The target was a type II toxin-antitoxin system toxin of the RelE/ParE family, from Salinarimonas.

Target sequence: MPARLRIAPAAARDLDKVRLWLRQPGSGRQASLALRNIAAAIADLASAPFRWPESVDHPRRRVRIVRGHTIVYRVEPDDPLLPAEETRVIVLRVFQPRQNRVLG

Starting binder, a 120-residue nanobody: QVQLVESGGGLVQAGGSLRLSCAASGSILIILTAGWYRQAPGKQREVVATSAVNGSTNYADSVKGRFTISRDNDKNTVDLQMNNLKPEDTADYYCRARVLRRAGGDEDYWGQGTQVTVSS

Computed backbone of the complex, before any changes:
Amino acid sequence: MPARLRIAPAAARDLDKVRLWLRQPGSGRQASLALRNIAAAIADLASAPFRWPESVDHPRRRVRIVRGHTIVYRVEPDDPLLPAEETRVIVLRVFQPRQNRVLG
Amino acid sequence: QVQLVESGGGLVQAGGSLRLSCAASGSILIILTAGWYRQAPGKQREVVATSAVNGSTNYADSVKGRFTISRDNDKNTVDLQMNNLKPEDTADYYCRARVLRRAGGDEDYWGQGTQVTVSS
Repeated sequence: MPARLRIAPAAARDLDKVRLWLRQPGSGRQASLALRNIAAAIADLASAPFRWPESVDHPRRRVRIVRGHTIVYRVEPDDPLLPAEETRVIVLRVFQPRQNRVLG
Repeated sequence: QVQLVESGGGLVQAGGSLRLSCAASGSILIILTAGWYRQAPGKQREVVATSAVNGSTNYADSVKGRFTISRDNDKNTVDLQMNNLKPEDTADYYCRARVLRRAGGDEDYWGQGTQVTVSS
């Protein structure tokens, strides 16, 4: 039994930006794959709330990276011994891939 | 708030094809799991096909090889391509989806159904 899912307002806005960015001309297949992978990653959080590591910089926040996107979430209660169905997963942010500078 | 609307049902001859479409509207962020169910008169509602958000699909044995479920996470649609239709496929077809909403989190929804009739 999976955890219940919640989305913080900032994460909802992050997902809107992902959709807009991925809909640019010439990116239809990439847009579909990226959205599917992000959605699947969010669903996986509900199935295994404590599987991904805590952030080094932000205690009690957990981080999963999918296709360069960074999903930041927390679990309530934050007790790894609880089964998933006794918890809820709160998605806090979905950051877009960081742009690496490519010189030359 | 969230509404699922089926379309594409109708009357078709045995051996023919139909494509059902389920469009989700409202404050939707993601369709998580989705599927098609059917209910013939006097029978229990049964699962026909499911699509997990990770791309996994499952089919009832009676439709394997003939039906294909597909989804478009950008358009929030879940389609069922039905080929080589048989009279025993005659039923009301219903879309079901677990939807992650902008507010309130995830919840299950059902459509109102679309009738498929397959004649000999």

The site on the toxin combined a strand, L5 to I7, with two helical stretches, A12 to R23 and L35 to A43. It offered aliphatic side chains and alanines alongside charged residues such as R6, D16, R19 and R36.

All structures and effects described here came from computational assessment of the interface, with nothing measured experimentally. Numbering is sequential along each chain and follows no antibody scheme. Mutations were always in the nanobody, and each variant was built on and compared with the current lead, initially the starting design.

## Variant 1: L32S, V53L

Pairing L32S in CDR1 with V53L in CDR2 was predicted to weaken binding. L32 had rested against target L5, whereas serine only grazed target A43. The leucine at 53 kept valine's contact with target A40 but lost A39. The nanobody shifted, and its salt bridges to target D16 and R23 broke. Removing a hydrophobic side chain at 32 may have unseated it, though the two mutations were not separated. Neither was kept.

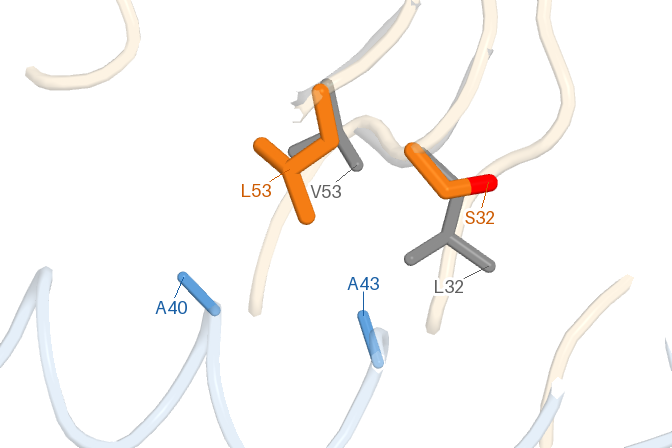
V53L and L32S near target A40 and A43, with the old binder overlaid on the new pose, old side chains in gray, new ones in orange and target residues in blue. Here and below, any dashes link polar atoms that lie close in one sampled model; the description keeps to bonds found in a majority of the models.

## Variant 2: I30F, R101T, A103V, D106P

With I30F in CDR1 and R101T, A103V and D106P in CDR3, predicted affinity increased. Isoleucine had reached only target A39, but the phenyl ring also covered L15 and L35. Position 101 stayed peripheral. Proline gave up D106's hydrogen bond to the target L5 backbone, yet in the shifted pose binder V103 and G105 formed main-chain hydrogen bonds with target I7 and L5, respectively.

Broader hydrophobic burial and backbone pairing along the strand were both plausible sources of the gain. All four mutations entered the current lead.

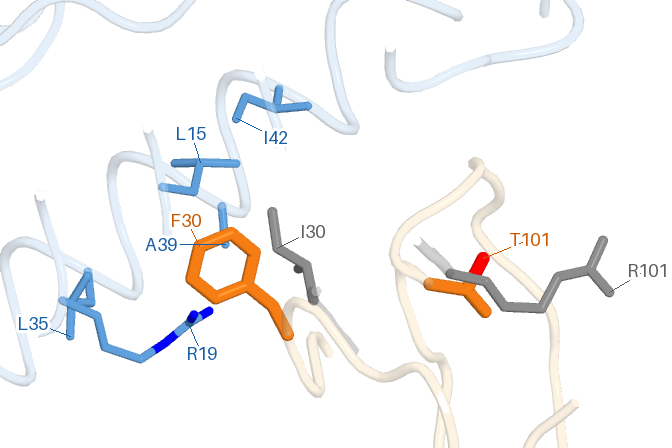
I30F and R101T, shown with target L15, R19, L35, A39 and I42.

## Variant 3: L29F, G105F

L29F in CDR1 and G105F in CDR3 were predicted to destabilize the complex severely and were dropped. Binder L29 had lain against target I7 and L15, while G105 paired with the strand. The variant could not be placed reliably, so its contacts were unknown. One possibility was that the close backbone approach at 105 left no room for a ring.

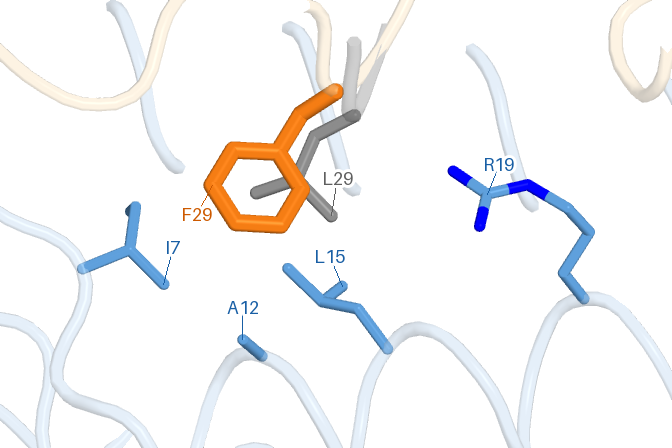
L29F, shown with target I7, A12, L15 and R19.

## Variant 4: L32I, R102Q, G105S, P106A

The combination of L32I, R102Q, G105S and P106A was expected to hurt badly, and the current lead stood. No dependable binding geometry emerged. Glutamine lacked the charge behind R102's salt bridge to target D16, and replacing both glycine and proline could have reshaped CDR3 beside target L5. L32's contact with target A39 was also at stake, leaving several possible causes.

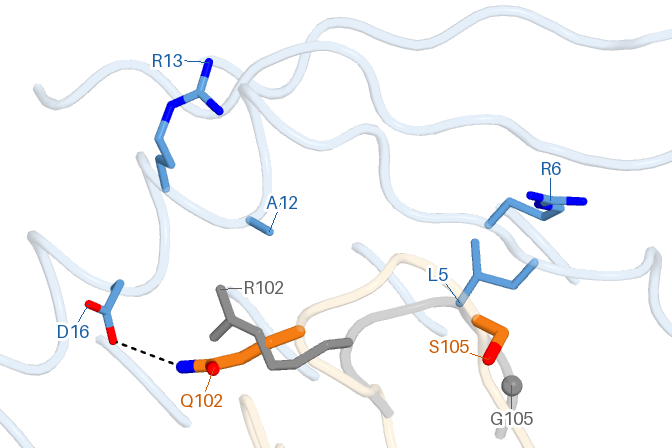
R102Q and G105S, with target L5, R6, A12, R13 and D16.

## Variant 5: V103I, G105R

Predicted affinity fell sharply with V103I and G105R in CDR3. Both positions lost their main-chain hydrogen bonds to the target strand, although binder G104 picked one up with I7. The new arginine lay against target R6, bringing two positive charges together. Repulsion and altered strand pairing probably contributed, and the pair was discarded.

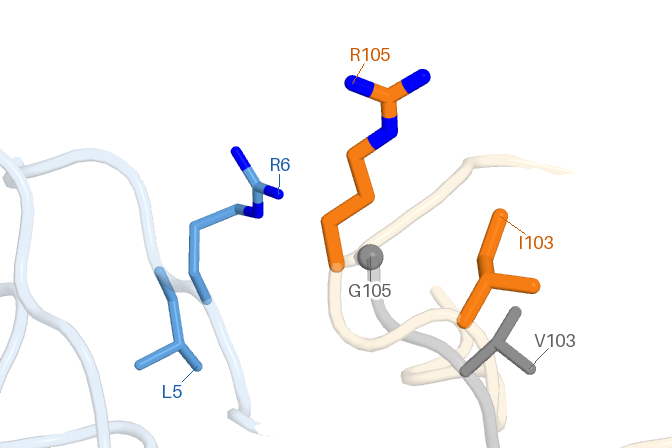
G105R and V103I beside target L5 and R6, with the old binder overlaid on the new pose.

## Variant 6: L29W, L32F

The nanobody carrying L29W and L32F in CDR1 was predicted to bind more tightly. Leucine at 29 had contacted target I7 and L15; tryptophan spread over L15, R19, L35, I38 and A39 and hydrogen-bonded to the L15 backbone. An indole suits such a site because it combines a broad nonpolar face with a hydrogen-bond donor. F32 retained target A39 and added A40, and binder L100 also reached A39.

This wider coverage of the helices apparently outweighed the packing lost between binder V53 and target A40, and between binder D74 and target R23. Both mutations were carried forward.

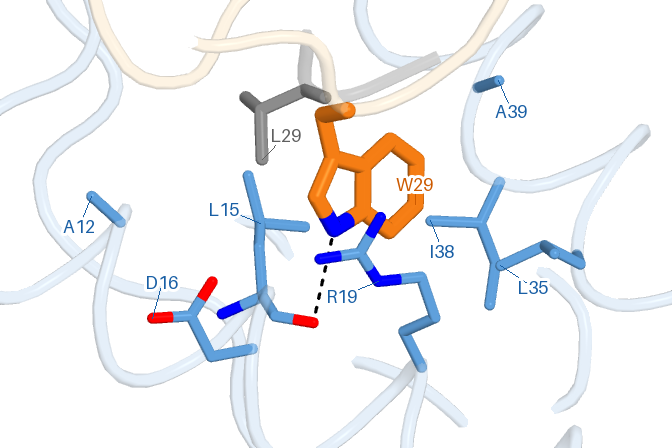
L29W among target A12, L15, D16, R19, L35, I38 and A39.

## Variant 7: W29L, N54T, V103A, P106E

Two reversions, W29L and V103A, together with N54T and P106E, were predicted to be strongly deleterious. Leucine contacted target I7 and A12 in place of tryptophan's broad patch, and position 103 lost its bond to the strand. Glutamate gave up proline's contact with target A43, while T54 remained marginal. As the pose moved, binder F30 and F32 also lost helical contacts, suggesting that the CDR1 aromatics worked as a group. The current lead was unchanged.

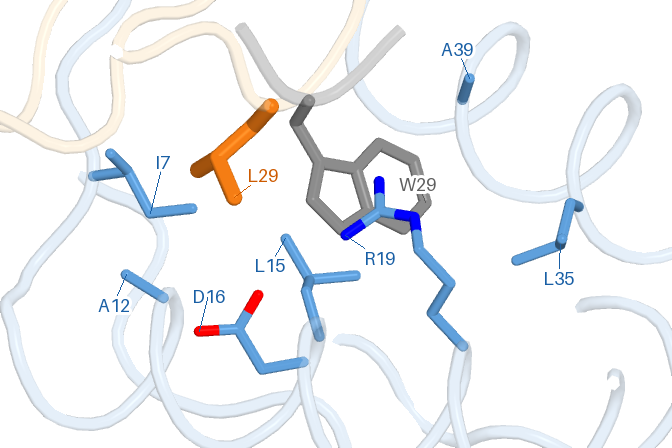
W29L, with target I7, A12, L15, D16, R19, L35 and A39.

## Variant 8: F30Q, L100M, R102M, G104F

Much weaker binding was predicted for F30Q, L100M, R102M and G104F, so none was retained. The model gave no trustworthy arrangement to inspect. In the current lead, F30 covered target L35, R36 and A39, L100 met A39 and I42, and R102 paired with D16. Losing an aromatic surface and a complementary charge at once was a likely burden.

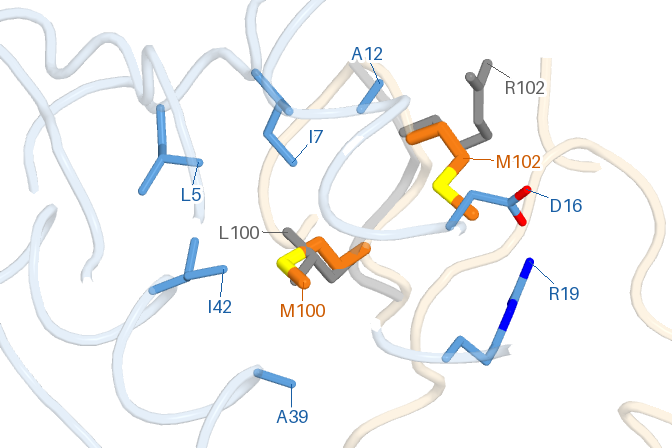
R102M and L100M, with target L5, I7, A12, D16, R19, A39 and I42.

## Variant 9: I28N, F30L, F32M, G105F

I28N, F30L, F32M and G105F greatly decreased predicted affinity and were set aside. How this variant would sit remained uncertain. Binder I28 had only brushed target R19, so the likelier causes were removal of two rings from the surface around target A39 and added bulk at the strand-pairing glycine.

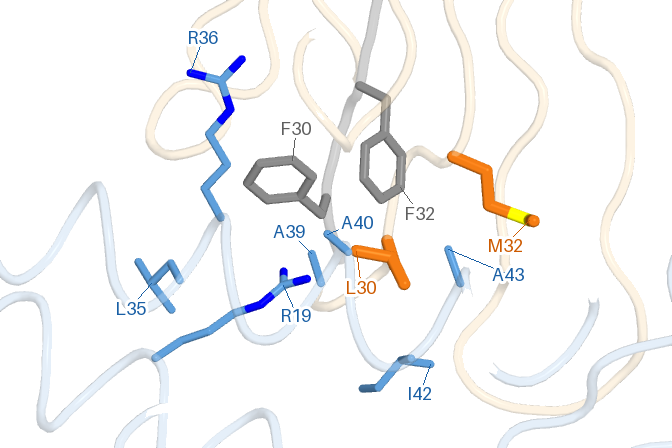
F30L and F32M, with target R19, L35, R36, A39, A40, I42 and A43.

## Variant 10: F30L, L100F, T101F, G105Y

Combining F30L with three CDR3 aromatics, L100F, T101F and G105Y, was expected to hurt greatly. Again no reliable complex was obtained. Leucine offered less surface to target L35 and R36, and the new rings may have crowded a loop already close to target I42 and the strand. The current lead stayed in place.

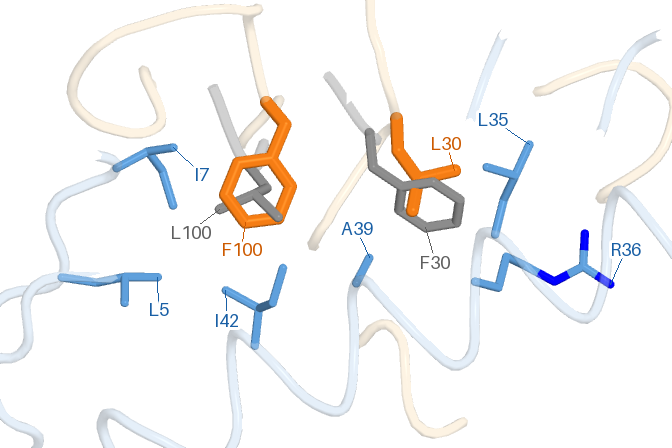
L100F and F30L, with target L5, I7, L35, R36, A39 and I42.

## Variant 11: F30Y, G105R

F30Y with G105R was predicted to destabilize the complex substantially and was not kept. Tyrosine preserved phenylalanine's contacts with target L35, R36 and A39. Arginine lost glycine's bond to target L5 and approached the positive R6, and in the shifted pose binder F32 left target A39 and A40. The parallel with variant 5 pointed toward G105R, without excluding a cost from the tyrosine hydroxyl.

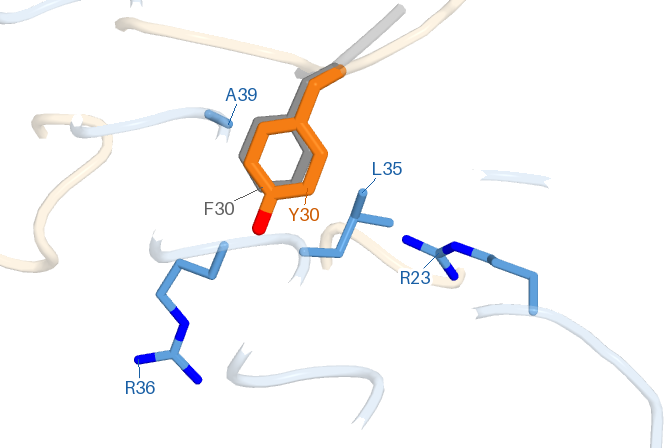
F30Y, with target R23, L35, R36 and A39.

## Variant 12: V53P, G105D

For V53P and G105D, the prediction was far weaker binding, and both were rejected. There was no credible placement from which to read new contacts. Binder V53 had made packing contact and a backbone hydrogen bond with target R36. Proline's constrained backbone might have disturbed these, while aspartate might have disrupted the pairing of position 105 with target L5.

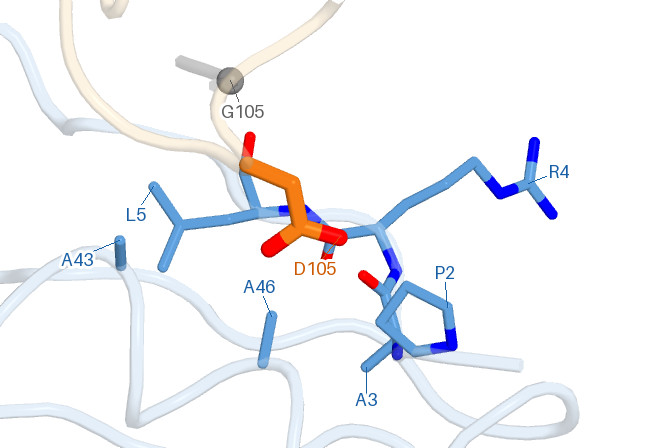
G105D near target P2, A3, R4, L5, A43 and A46, with the variant overlaid on the earlier design's pose.

## Variant 13: I28W, G104Y

I28W in CDR1 and G104Y in CDR3 were predicted to be roughly neutral. Both positions had been at the fringe of the interface; now tryptophan lay against target R19 and tyrosine against target R6. These added contacts brought no evident benefit, and the current lead was retained. Still, the glycine at 104 proved replaceable by a large residue, at least in this pairing.

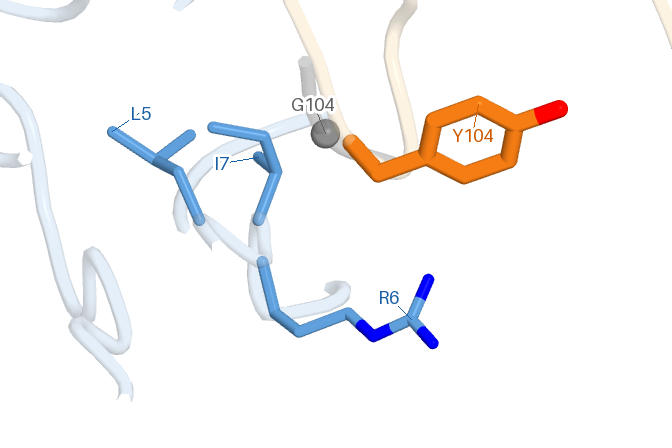
G104Y beside target L5, R6 and I7.

## Variant 14: R102E, V103S

Predicted affinity decreased with R102E and V103S in CDR3. Arginine had lain along target A12 and formed a salt bridge with D16. Glutamate found a new partner in target R19, but also put negative charge beside D16, and binder L100 lost target A39. Serine preserved the main-chain bond to target I7, making the charge reversal the more likely cause. Neither mutation was adopted.

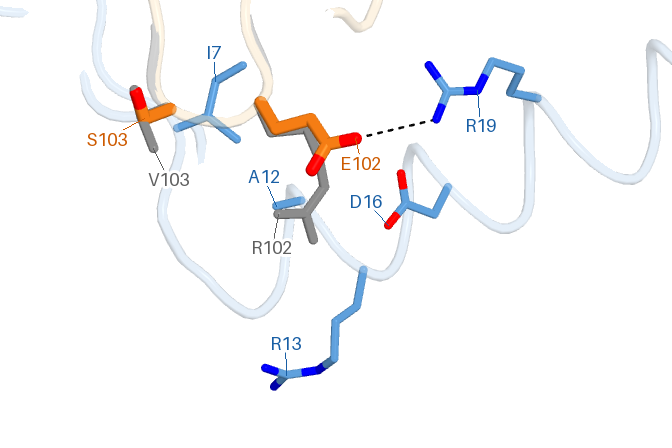
R102E and V103S, with target I7, A12, R13, D16 and R19.

## Variant 15: I28W, F32I, N54D, P106V

Together, I28W, F32I, N54D and P106V were predicted to be highly deleterious and were discarded. The binding geometry was unresolved. Because I28W had been tolerated earlier and N54 was peripheral, suspicion fell on losing the F32 ring over target A39 and A40, and the rigid proline against target A43.

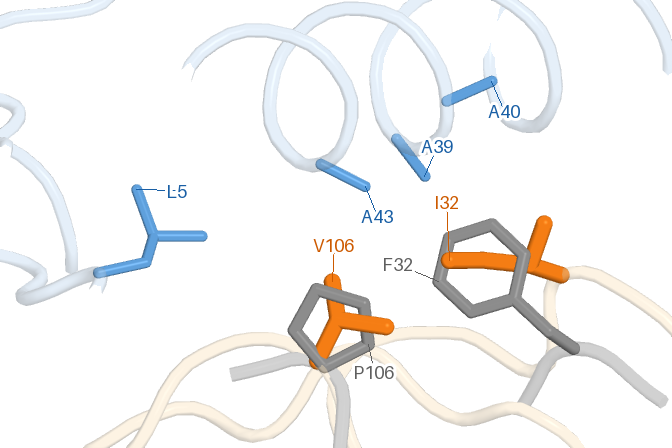
F32I and P106V, with target L5, A39, A40 and A43.

## Variant 16: N54D, V103M

N54D in CDR2 and V103M in CDR3 were predicted to be beneficial, and both joined the current lead. Aspartate, like asparagine, only skimmed target R36, and methionine kept the main-chain bond to target I7. The contacts therefore did not explain the gain, although longer-range attraction between D54 and that arginine was conceivable.

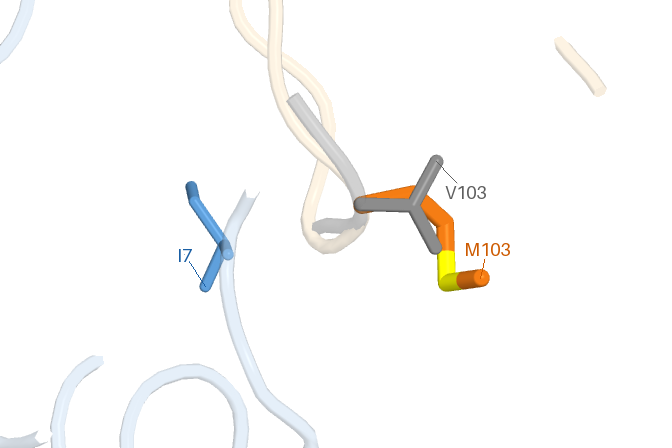
V103M beside target I7.

## The resulting design

Variant 16 was the best design overall and was predicted to bind far more tightly than the start. It carried L29W, I30F, L32F, N54D, R101T, A103M and D106P.

Final sequence: QVQLVESGGGLVQAGGSLRLSCAASGSIWFIFTAGWYRQAPGKQREVVATSAVDGSTNYADSVKGRFTISRDNDKNTVDLQMNNLKPEDTADYYCRARVLTRMGGPEDYWGQGTQVTVSS

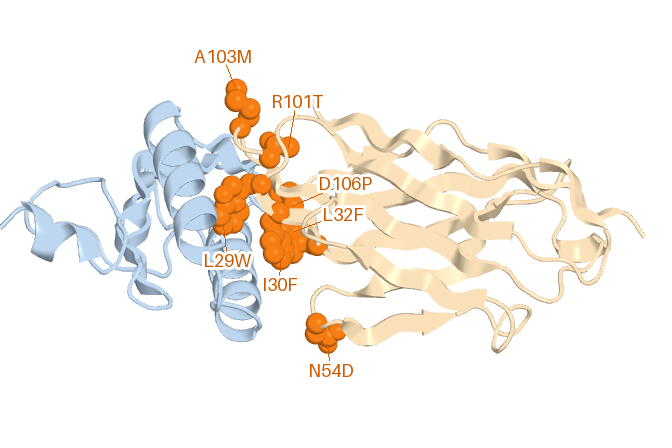
The whole final complex, with the target in pale blue, the binder in pale orange and side chains that differ from the start as orange spheres.

## What this target wants from a binder

The predictions favored an aromatic CDR1 over the target's helices: tryptophan at 29 reaching L15, L35 and I38, and phenylalanines at 30 and 32 covering L35, R36, A39 and A40. Binder L100 and P106 extended this nonpolar contact to target I42 and A43, while V53 met R36.

Along the target strand, they favored backbone pairing from binder positions 103 and 105 to I7 and L5. Valine, serine and methionine could each support the bond at 103, with methionine in the best design. Glycine was the safest choice at 105: every variant replacing it was predicted to bind far more weakly, although each also carried other mutations.

Among charges, the models favored arginine at 102 opposite target D16, and the best design also paired framework D74 with target R23. They argued against an acid facing D16, a base facing R6, and smaller or polar replacements for the CDR1 aromatics. Since mutations always came in groups, these preferences were best supported as a combination.